# Nanobody substitutions against an HxlR-type helix-turn-helix protein

The starting design was a 117-residue nanobody directed at an HTH HxlR-type domain-containing protein from Methanobacteriaceae. All structures and binding effects described here came from computer modelling, with no experimental measurement. Numbering is sequential along each chain and follows no antibody scheme.

Target sequence: MTLNPRKLEYYERKYERNPVEEAVKYLSNKWTLHILRDLFLGKCRFNEFNANRKSLDNKSLSRCLKTMENNGLIYKVIDENDSRNTQYFLTDKGRSFNRVFYELLLFAIENDEDNEFYSDYEKDELKEMYKEILEIA

Starting nanobody: QVQLQESGGGLVQPGGSLRLSCAASGSSGSLIVMGWYRQAPGKQRELVAAILEKGYAHYADSVKGRFTISRDNAKNTVYLQMNSLKPEDTAVYYCTAVPENSQVLYWGQGTQVTVSS

Computed backbone of the complex, before any changes:
Amino acid sequence: MTLNPRKLEYYERKYERNPVEEAVKYLSNKWTLHILRDLFLGKCRFNEFNANRKSLDNKSLSRCLKTMENNGLIYKVIDENDSRNTQYFLTDKGRSFNRVFYELLLFAIENDEDNEFYSDYEKDELKEMYKEILEIA
Amino acid sequence: QVQLQESGGGLVQPGGSLRLSCAASGSSGSLIVMGWYRQAPGKQRELVAAILEKGYAHYADSVKGRFTISRDNAKNTVYLQMNSLKPEDTAVYYCTAVPENSQVLYWGQGTQVTVSS
Repeated sequence: MTLNPRKLEYYERKYERNPVEEAVKYLSNKWTLHILRDLFLGKCRFNEFNANRKSLDNKSLSRCLKTMENNGLIYKVIDENDSRNTQYFLTDKGRSFNRVFYELLLFAIENDEDNEFYSDYEKDELKEMYKEILEIA
Repeated sequence: QVQLQESGGGLVQPGGSLRLSCAASGSSGSLIVMGWYRQAPGKQRELVAAILEKGYAHYADSVKGRFTISRDNAKNTVYLQMNSLKPEDTAVYYCTAVPENSQVLYWGQGTQVTVSS
């Protein structure tokens, strides 16, 4: 297979966009990955997303969920009679982020030099656990 | 508009099983989420399980491994298989459905599940 760098440059100029940069816009809110993980774990209610992140205040969480909804990553489900029953679910588009999330985990583990944070055993466990959580074969 | 009819509730001994069913009618489009809530006496109504149209399921931690949600999209019907039932599972169980076009929860009338010896 021969790489043609001029064809890549042509596509970027023709469409006035870099496709990787366009994908990164879905991660512009720093809390997006935290909320994505929680959604894959089966959490779906507002108070579940900030339970383990005390620095994530309600205003920031609300703004992140709204951005994710506007970007088509989640559905917001409303109970008109009780706002405490509002739920959030991944769309198909949002769920397709699973492999992106997993590659970020792999990058972090591979760059945990001298096992500063995790043992080799714990790194293997994290990989297996996240494959299951993210529904990766 | 969306009308939900539950069945399958009842009295069962601890460790027993029940299967709840709920058929939806009156929807003009697909139901993106179907699910079950429960409300025990003196408690707030809580989500038990939800299932998306493509079959992705979400469970409350208290029921993981014991309850299984499934749906039959052709019949617009959701099921909750409840195994290894405990007295703490005693509640009124409410079926829910969410149409794609409104994204608003619709509720059934509820069915009583009682786990007692």

The nanobody sat across the target's β-strands. Its Val33, Ala50, Leu52 and His58 gathered around target Phe89, while its Ile32 touched Tyr75 and its Lys54 formed a salt bridge with Asp92. CDR3 ran alongside the target's Val77 to Glu80, making backbone hydrogen bonds to Ile78. Each round was built on and compared with the incumbent, the best design up to that point.

## CDR2 and CDR3 on the target's strands

Round 1 made the substitution A50I in CDR2, where alanine lay against target Phe89. Predicted binding went down. The variant had no reliable pose, so its contacts could not explain the loss, though the larger side chain may have crowded its neighbours. The starting design remained the incumbent.

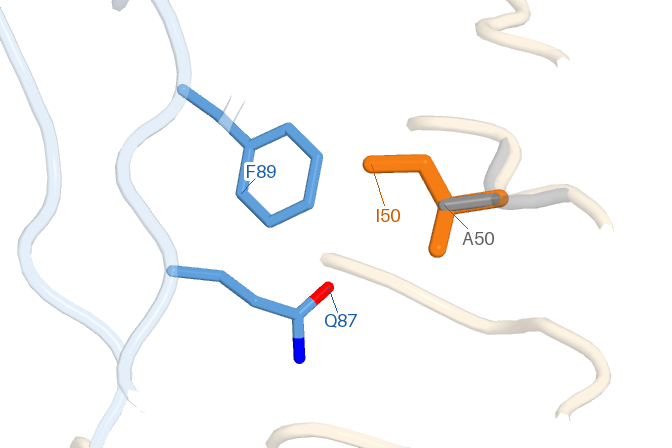
A50I overlaid on the earlier pose near target Gln87 and Phe89, with the old side chain gray, the new one orange and target residues blue. In every panel, a dashed line is a polar contact in that particular model; a bond that most other predictions lack is treated as absent in the text.

Round 2 combined K54L, V98E and L105F. Lys54 had paired with target Asp92, Val98 had touched Val77, and Leu105 had rested on Val77 and Asp79 while bonding to the Ile78 backbone. Set against the incumbent, this variant was a weaker predicted binder and was dropped. Again no dependable pose emerged. Removing a salt bridge, placing a charge against valine and adding a bulky ring were all plausible costs, but could not be separated.

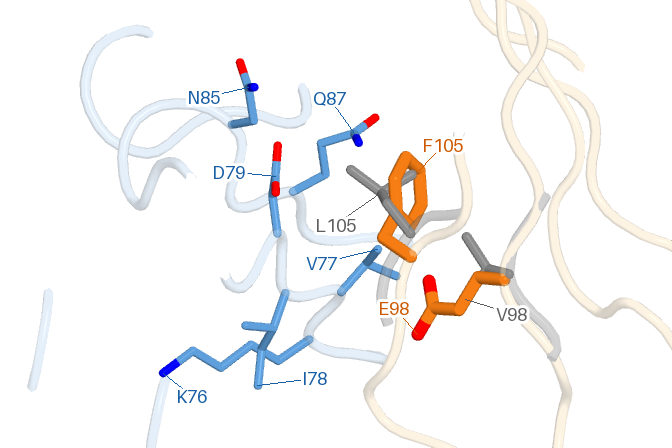
L105F and V98E overlaid on the earlier pose, with target Lys76 to Asp79, Asn85 and Gln87.

Round 3 changed CDR3 with Q103R, V104I and L105M. Gln103 and Leu105 had bonded to the backbone of target Ile78, with Leu105 also touching Val77 and Asp79, and Val104 had contacted Glu80. When these went into the binder, computed affinity rose, and the variant became the incumbent.

The backbone bonds survived. Arg103 reached target Tyr75, Ile104 stayed on Glu80, and Met105 lay against Asp79 and Gln87. The binder's Trp107 also gained a hydrogen bond to Asp79, although its Lys54 stopped packing on Asp92. Longer side chains may have covered the strand better, but no single substitution could be credited.

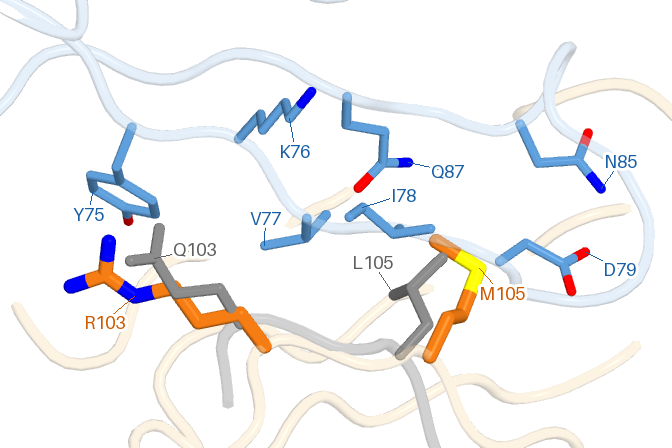
L105M and Q103R beside target Tyr75 to Asp79, Asn85 and Gln87.

## CDR2 around target Phe89 and Asp92

Round 4 tested H58M. The histidine had touched target Gly42 and Phe89 and hydrogen-bonded to the Gly42 backbone. With H58M introduced, predicted affinity rose, and the substitution was carried forward.

Met58 only grazed target Leu39, Gly42 and Phe89, but the whole pose shifted. The binder's Met105 gained a backbone bond to Glu80 and its Lys54 returned to Asp92, while its Leu52 left Phe89. The benefit probably came from this reseating, which a flexible side chain may have allowed.

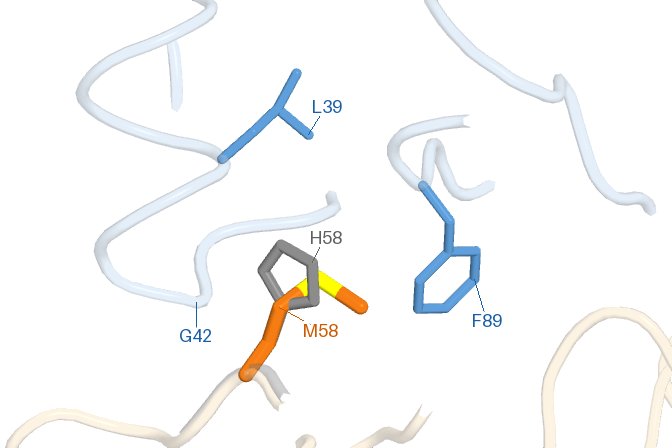
H58M near target Leu39, Gly42 and Phe89, with the old binder superimposed on the new pose.

Round 5 applied A50I to this incumbent, in which Ala50 still contacted target Phe89. Modelled binding went up, and Ile50 was kept. It packed against Phe89, while the binder's Val33 moved from Phe89 to Tyr75 and its Leu52 picked up Thr91 and Asp92. The substitution that had hurt in round 1 thus helped here, perhaps because the intervening changes had made room for more hydrocarbon beside the ring.

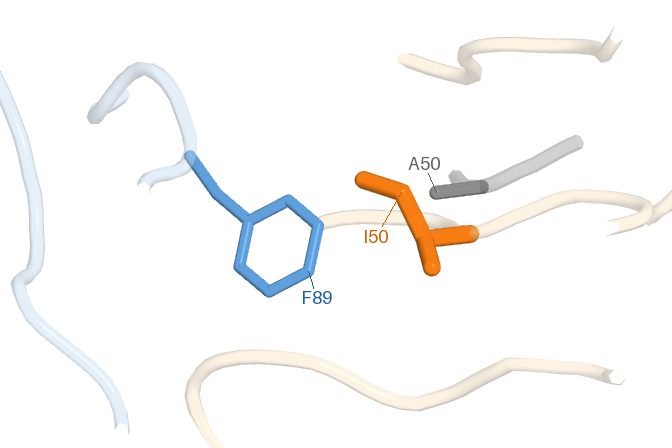
A50I beside target Phe89.

Round 6 tried K54R, replacing a lysine that rested on target Asp92. The variant was predicted to bind about as well as the incumbent, which stayed in place. Arg54 kept that contact, although the binder's Leu52 lost its own with Asp92. Either long, positive side chain apparently suited this acidic neighbour.

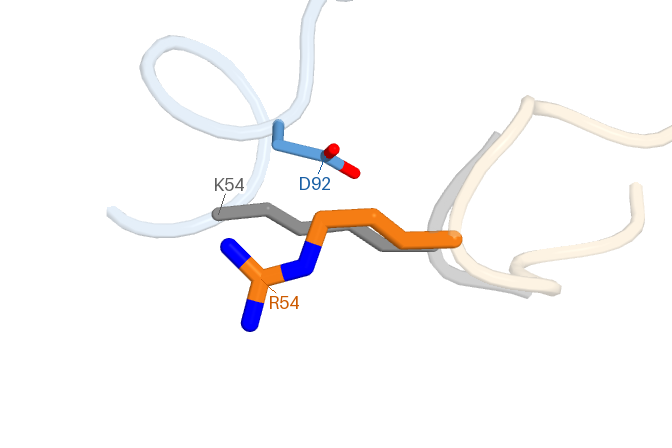
K54R beside target Asp92.

## The strand pairing and its flanks

Round 7 introduced M105V in CDR3. Met105 had packed against target Val77 and Phe89 and made backbone bonds to Ile78 and Glu80. With valine there, predicted affinity fell sharply, and methionine was retained.

Val105 kept only the Val77 contact, and its backbone bonds disappeared as the pose shifted. The binder's Ile32 left target Tyr75, and its Glu53 came close to the similarly charged Asp92. A short side chain that branches next to the backbone probably could not fill this site while holding the strands together.

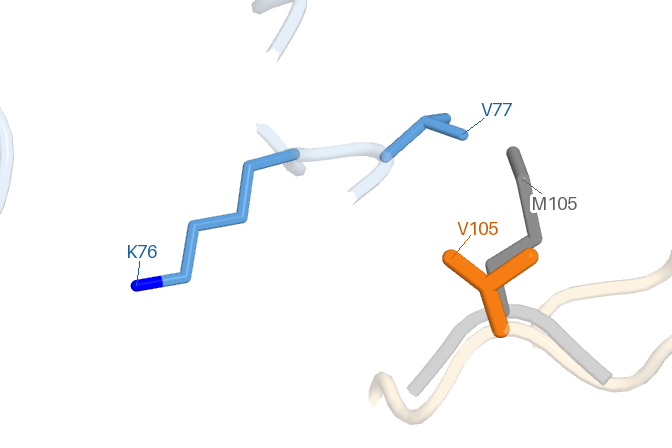
M105V near target Lys76 and Val77, with the old binder superimposed on the new pose.

Round 8 made A57F in CDR2, where alanine only brushed target Glu135. Computed affinity fell, so Ala57 stayed. The phenylalanine made just glancing contact with target Arg95 and Glu135, and the binder's Trp107 lost its packing on Glu80. These charged residues probably offered little to a hydrophobic ring.

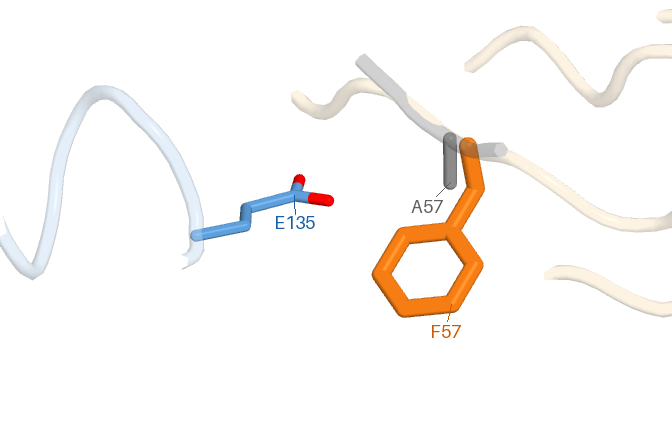
A57F near target Glu135.

Round 9 tested V98M at a CDR3 valine lying against target Val77. Predicted binding went down steeply, and the substitution was discarded. Met98 contacted Tyr75 instead, the pose moved, and the binder's Ile32 and Arg103 both lost that tyrosine. Its Glu53 again approached target Asp92. The longer side chain seemed to overrun a compact site and displace its neighbours.

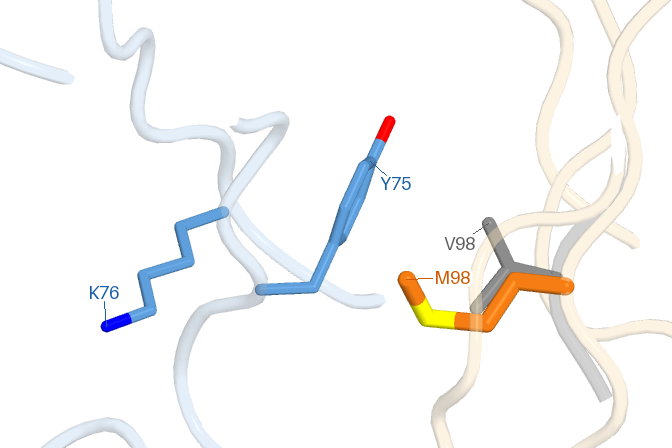
V98M near target Tyr75 and Lys76, with the old binder superimposed on the new pose.

Round 10 made Y106W in CDR3, where tyrosine rested on target Glu80. The variant was a weaker predicted binder than the incumbent and was set aside. Trp106 touched the same glutamate, so the contacts did not account for the decline.

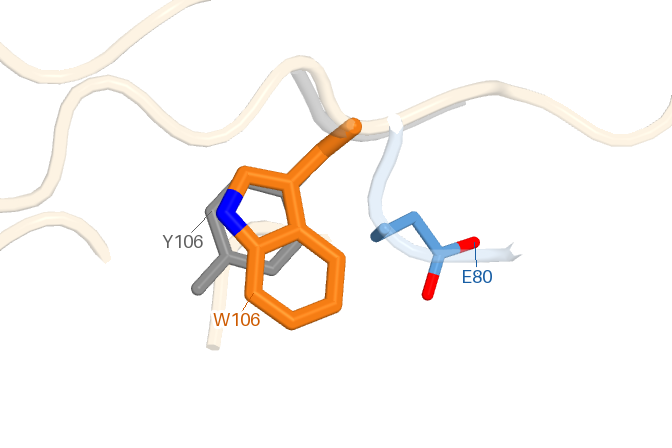
Y106W beside target Glu80.

## CDR3 and CDR1 around target Tyr75 and Val77

Round 11 tried R103K. Arg103 had lain against target Tyr75 and bonded to the Ile78 backbone. When lysine went in, modelled affinity held, and the incumbent was unchanged. Lys103 preserved both interactions, suggesting that arginine's particular head group was dispensable.

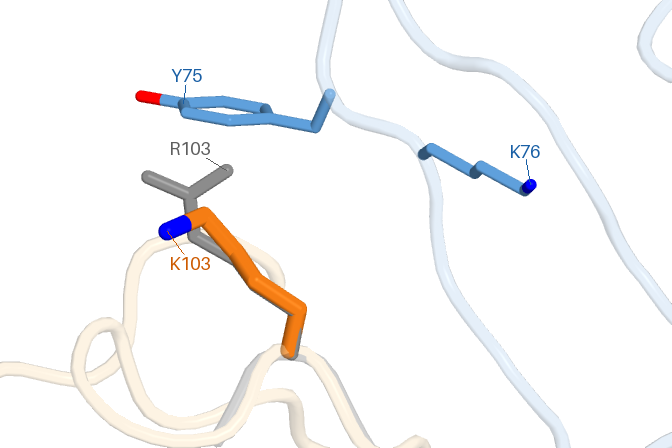
R103K beside target Tyr75 and Lys76.

Round 12 tested V33I in CDR1, where valine touched target Tyr75. With V33I introduced, predicted affinity rose, giving a new incumbent. Ile33 kept Tyr75 and also reached Phe89. Its extra carbon probably helped fill the space between these aromatic rings.

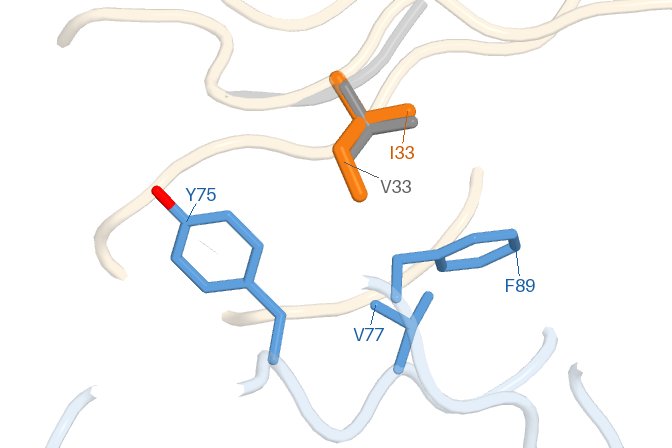
V33I with target Tyr75, Val77 and Phe89.

Round 13 made R103L, again replacing the arginine that contacted target Tyr75 and the Ile78 backbone. Computed binding dropped markedly, and Arg103 stayed. Leu103 retained both interactions, and although the binder's Leu47 lost target Phe89, the contacts hardly explained so large a fall. Since lysine had been tolerated, length or positive charge may have mattered, as either could favor lying along an aromatic ring.

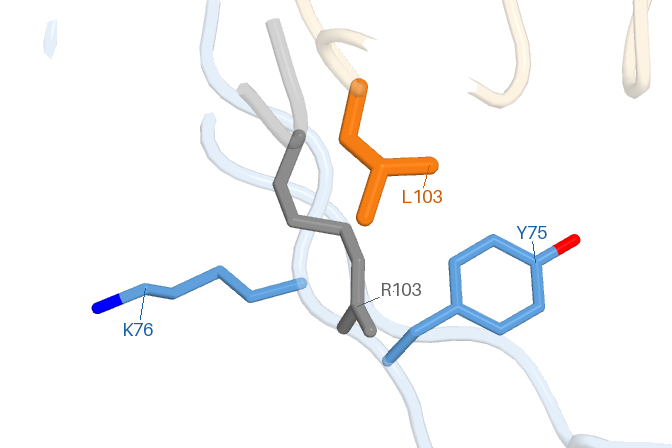
R103L beside target Tyr75 and Lys76.

Round 14 restored the original leucine with M105L. Met105 had touched target Val77 and Phe89 and paired with the backbones of Ile78 and Glu80. The variant was an equivalent binder by prediction and did not replace the incumbent. Leu105 lost Phe89 but kept Val77 and the backbone bonds. Taken with the valine result, this suggested that the strand pairing mattered more than reaching Phe89.

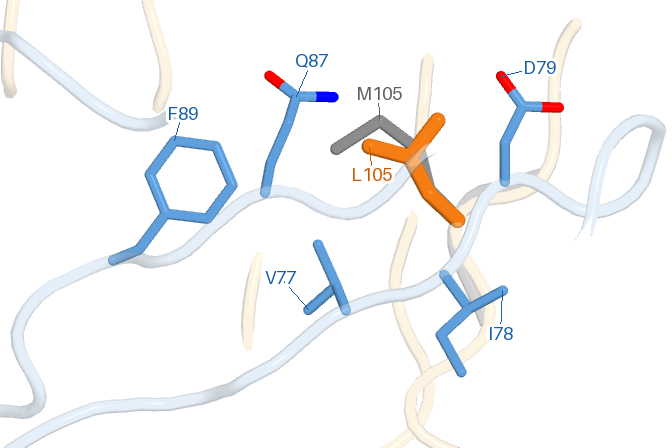
M105L with target Val77 to Asp79, Gln87 and Phe89.

Round 15 introduced G29D at a CDR1 glycine with no lasting target contact. Predicted affinity held, and Gly29 was retained. The aspartate made no steady contact either, so its charge probably lay too far away to matter.

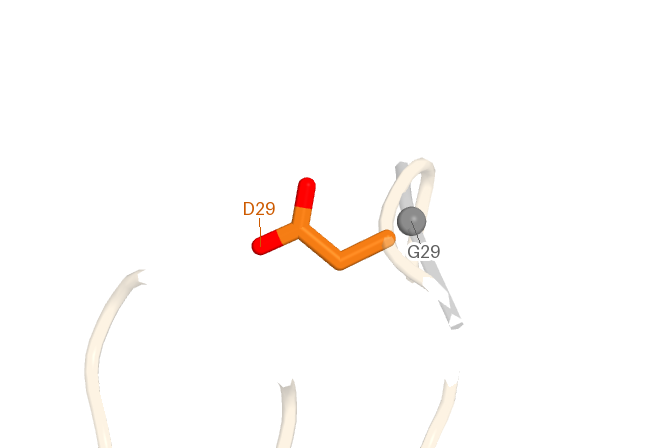
G29D, with no target residue near enough to be drawn.

## The resulting design

The best design was the incumbent from round 12, carrying V33I, A50I, H58M, Q103R, V104I and L105M. It was predicted to bind far better than the starting nanobody, with moderate confidence in the modelled interface.

Final nanobody: QVQLQESGGGLVQPGGSLRLSCAASGSSGSLIIMGWYRQAPGKQRELVAIILEKGYAMYADSVKGRFTISRDNAKNTVYLQMNSLKPEDTAVYYCTAVPENSRIMYWGQGTQVTVSS

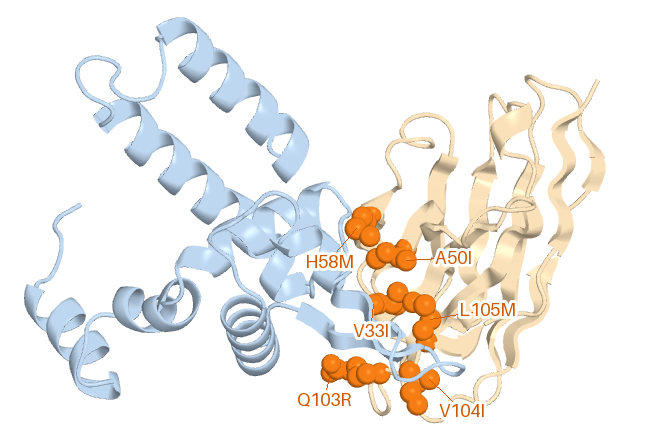
The final complex, with the target pale blue, the binder pale orange and side chains that differ from the start as orange spheres.

## What the target favors

The predictions favored hydrophobic cover over the target's Tyr75, Val77 and Phe89. In the binder, that meant isoleucine at 33, compact valine at 98, methionine at 58, and isoleucine at 50 once the surrounding changes were present. They also favored CDR3 backbone pairing with target Ile78 and Glu80, supported by methionine or leucine at 105. Arginine or lysine suited binder position 103 on Tyr75 and position 54 beside Asp92. The binder's framework residues Tyr37 and Trp107, never varied, hydrogen-bonded to target Gln87 and Asp79 respectively.

The predictions most strongly disfavored valine at binder position 105, methionine at 98 and leucine at 103. Larger rings at 57 and 106 also lowered predicted binding. Added bulk was no general remedy, and at position 50 its value depended on the rest of the design.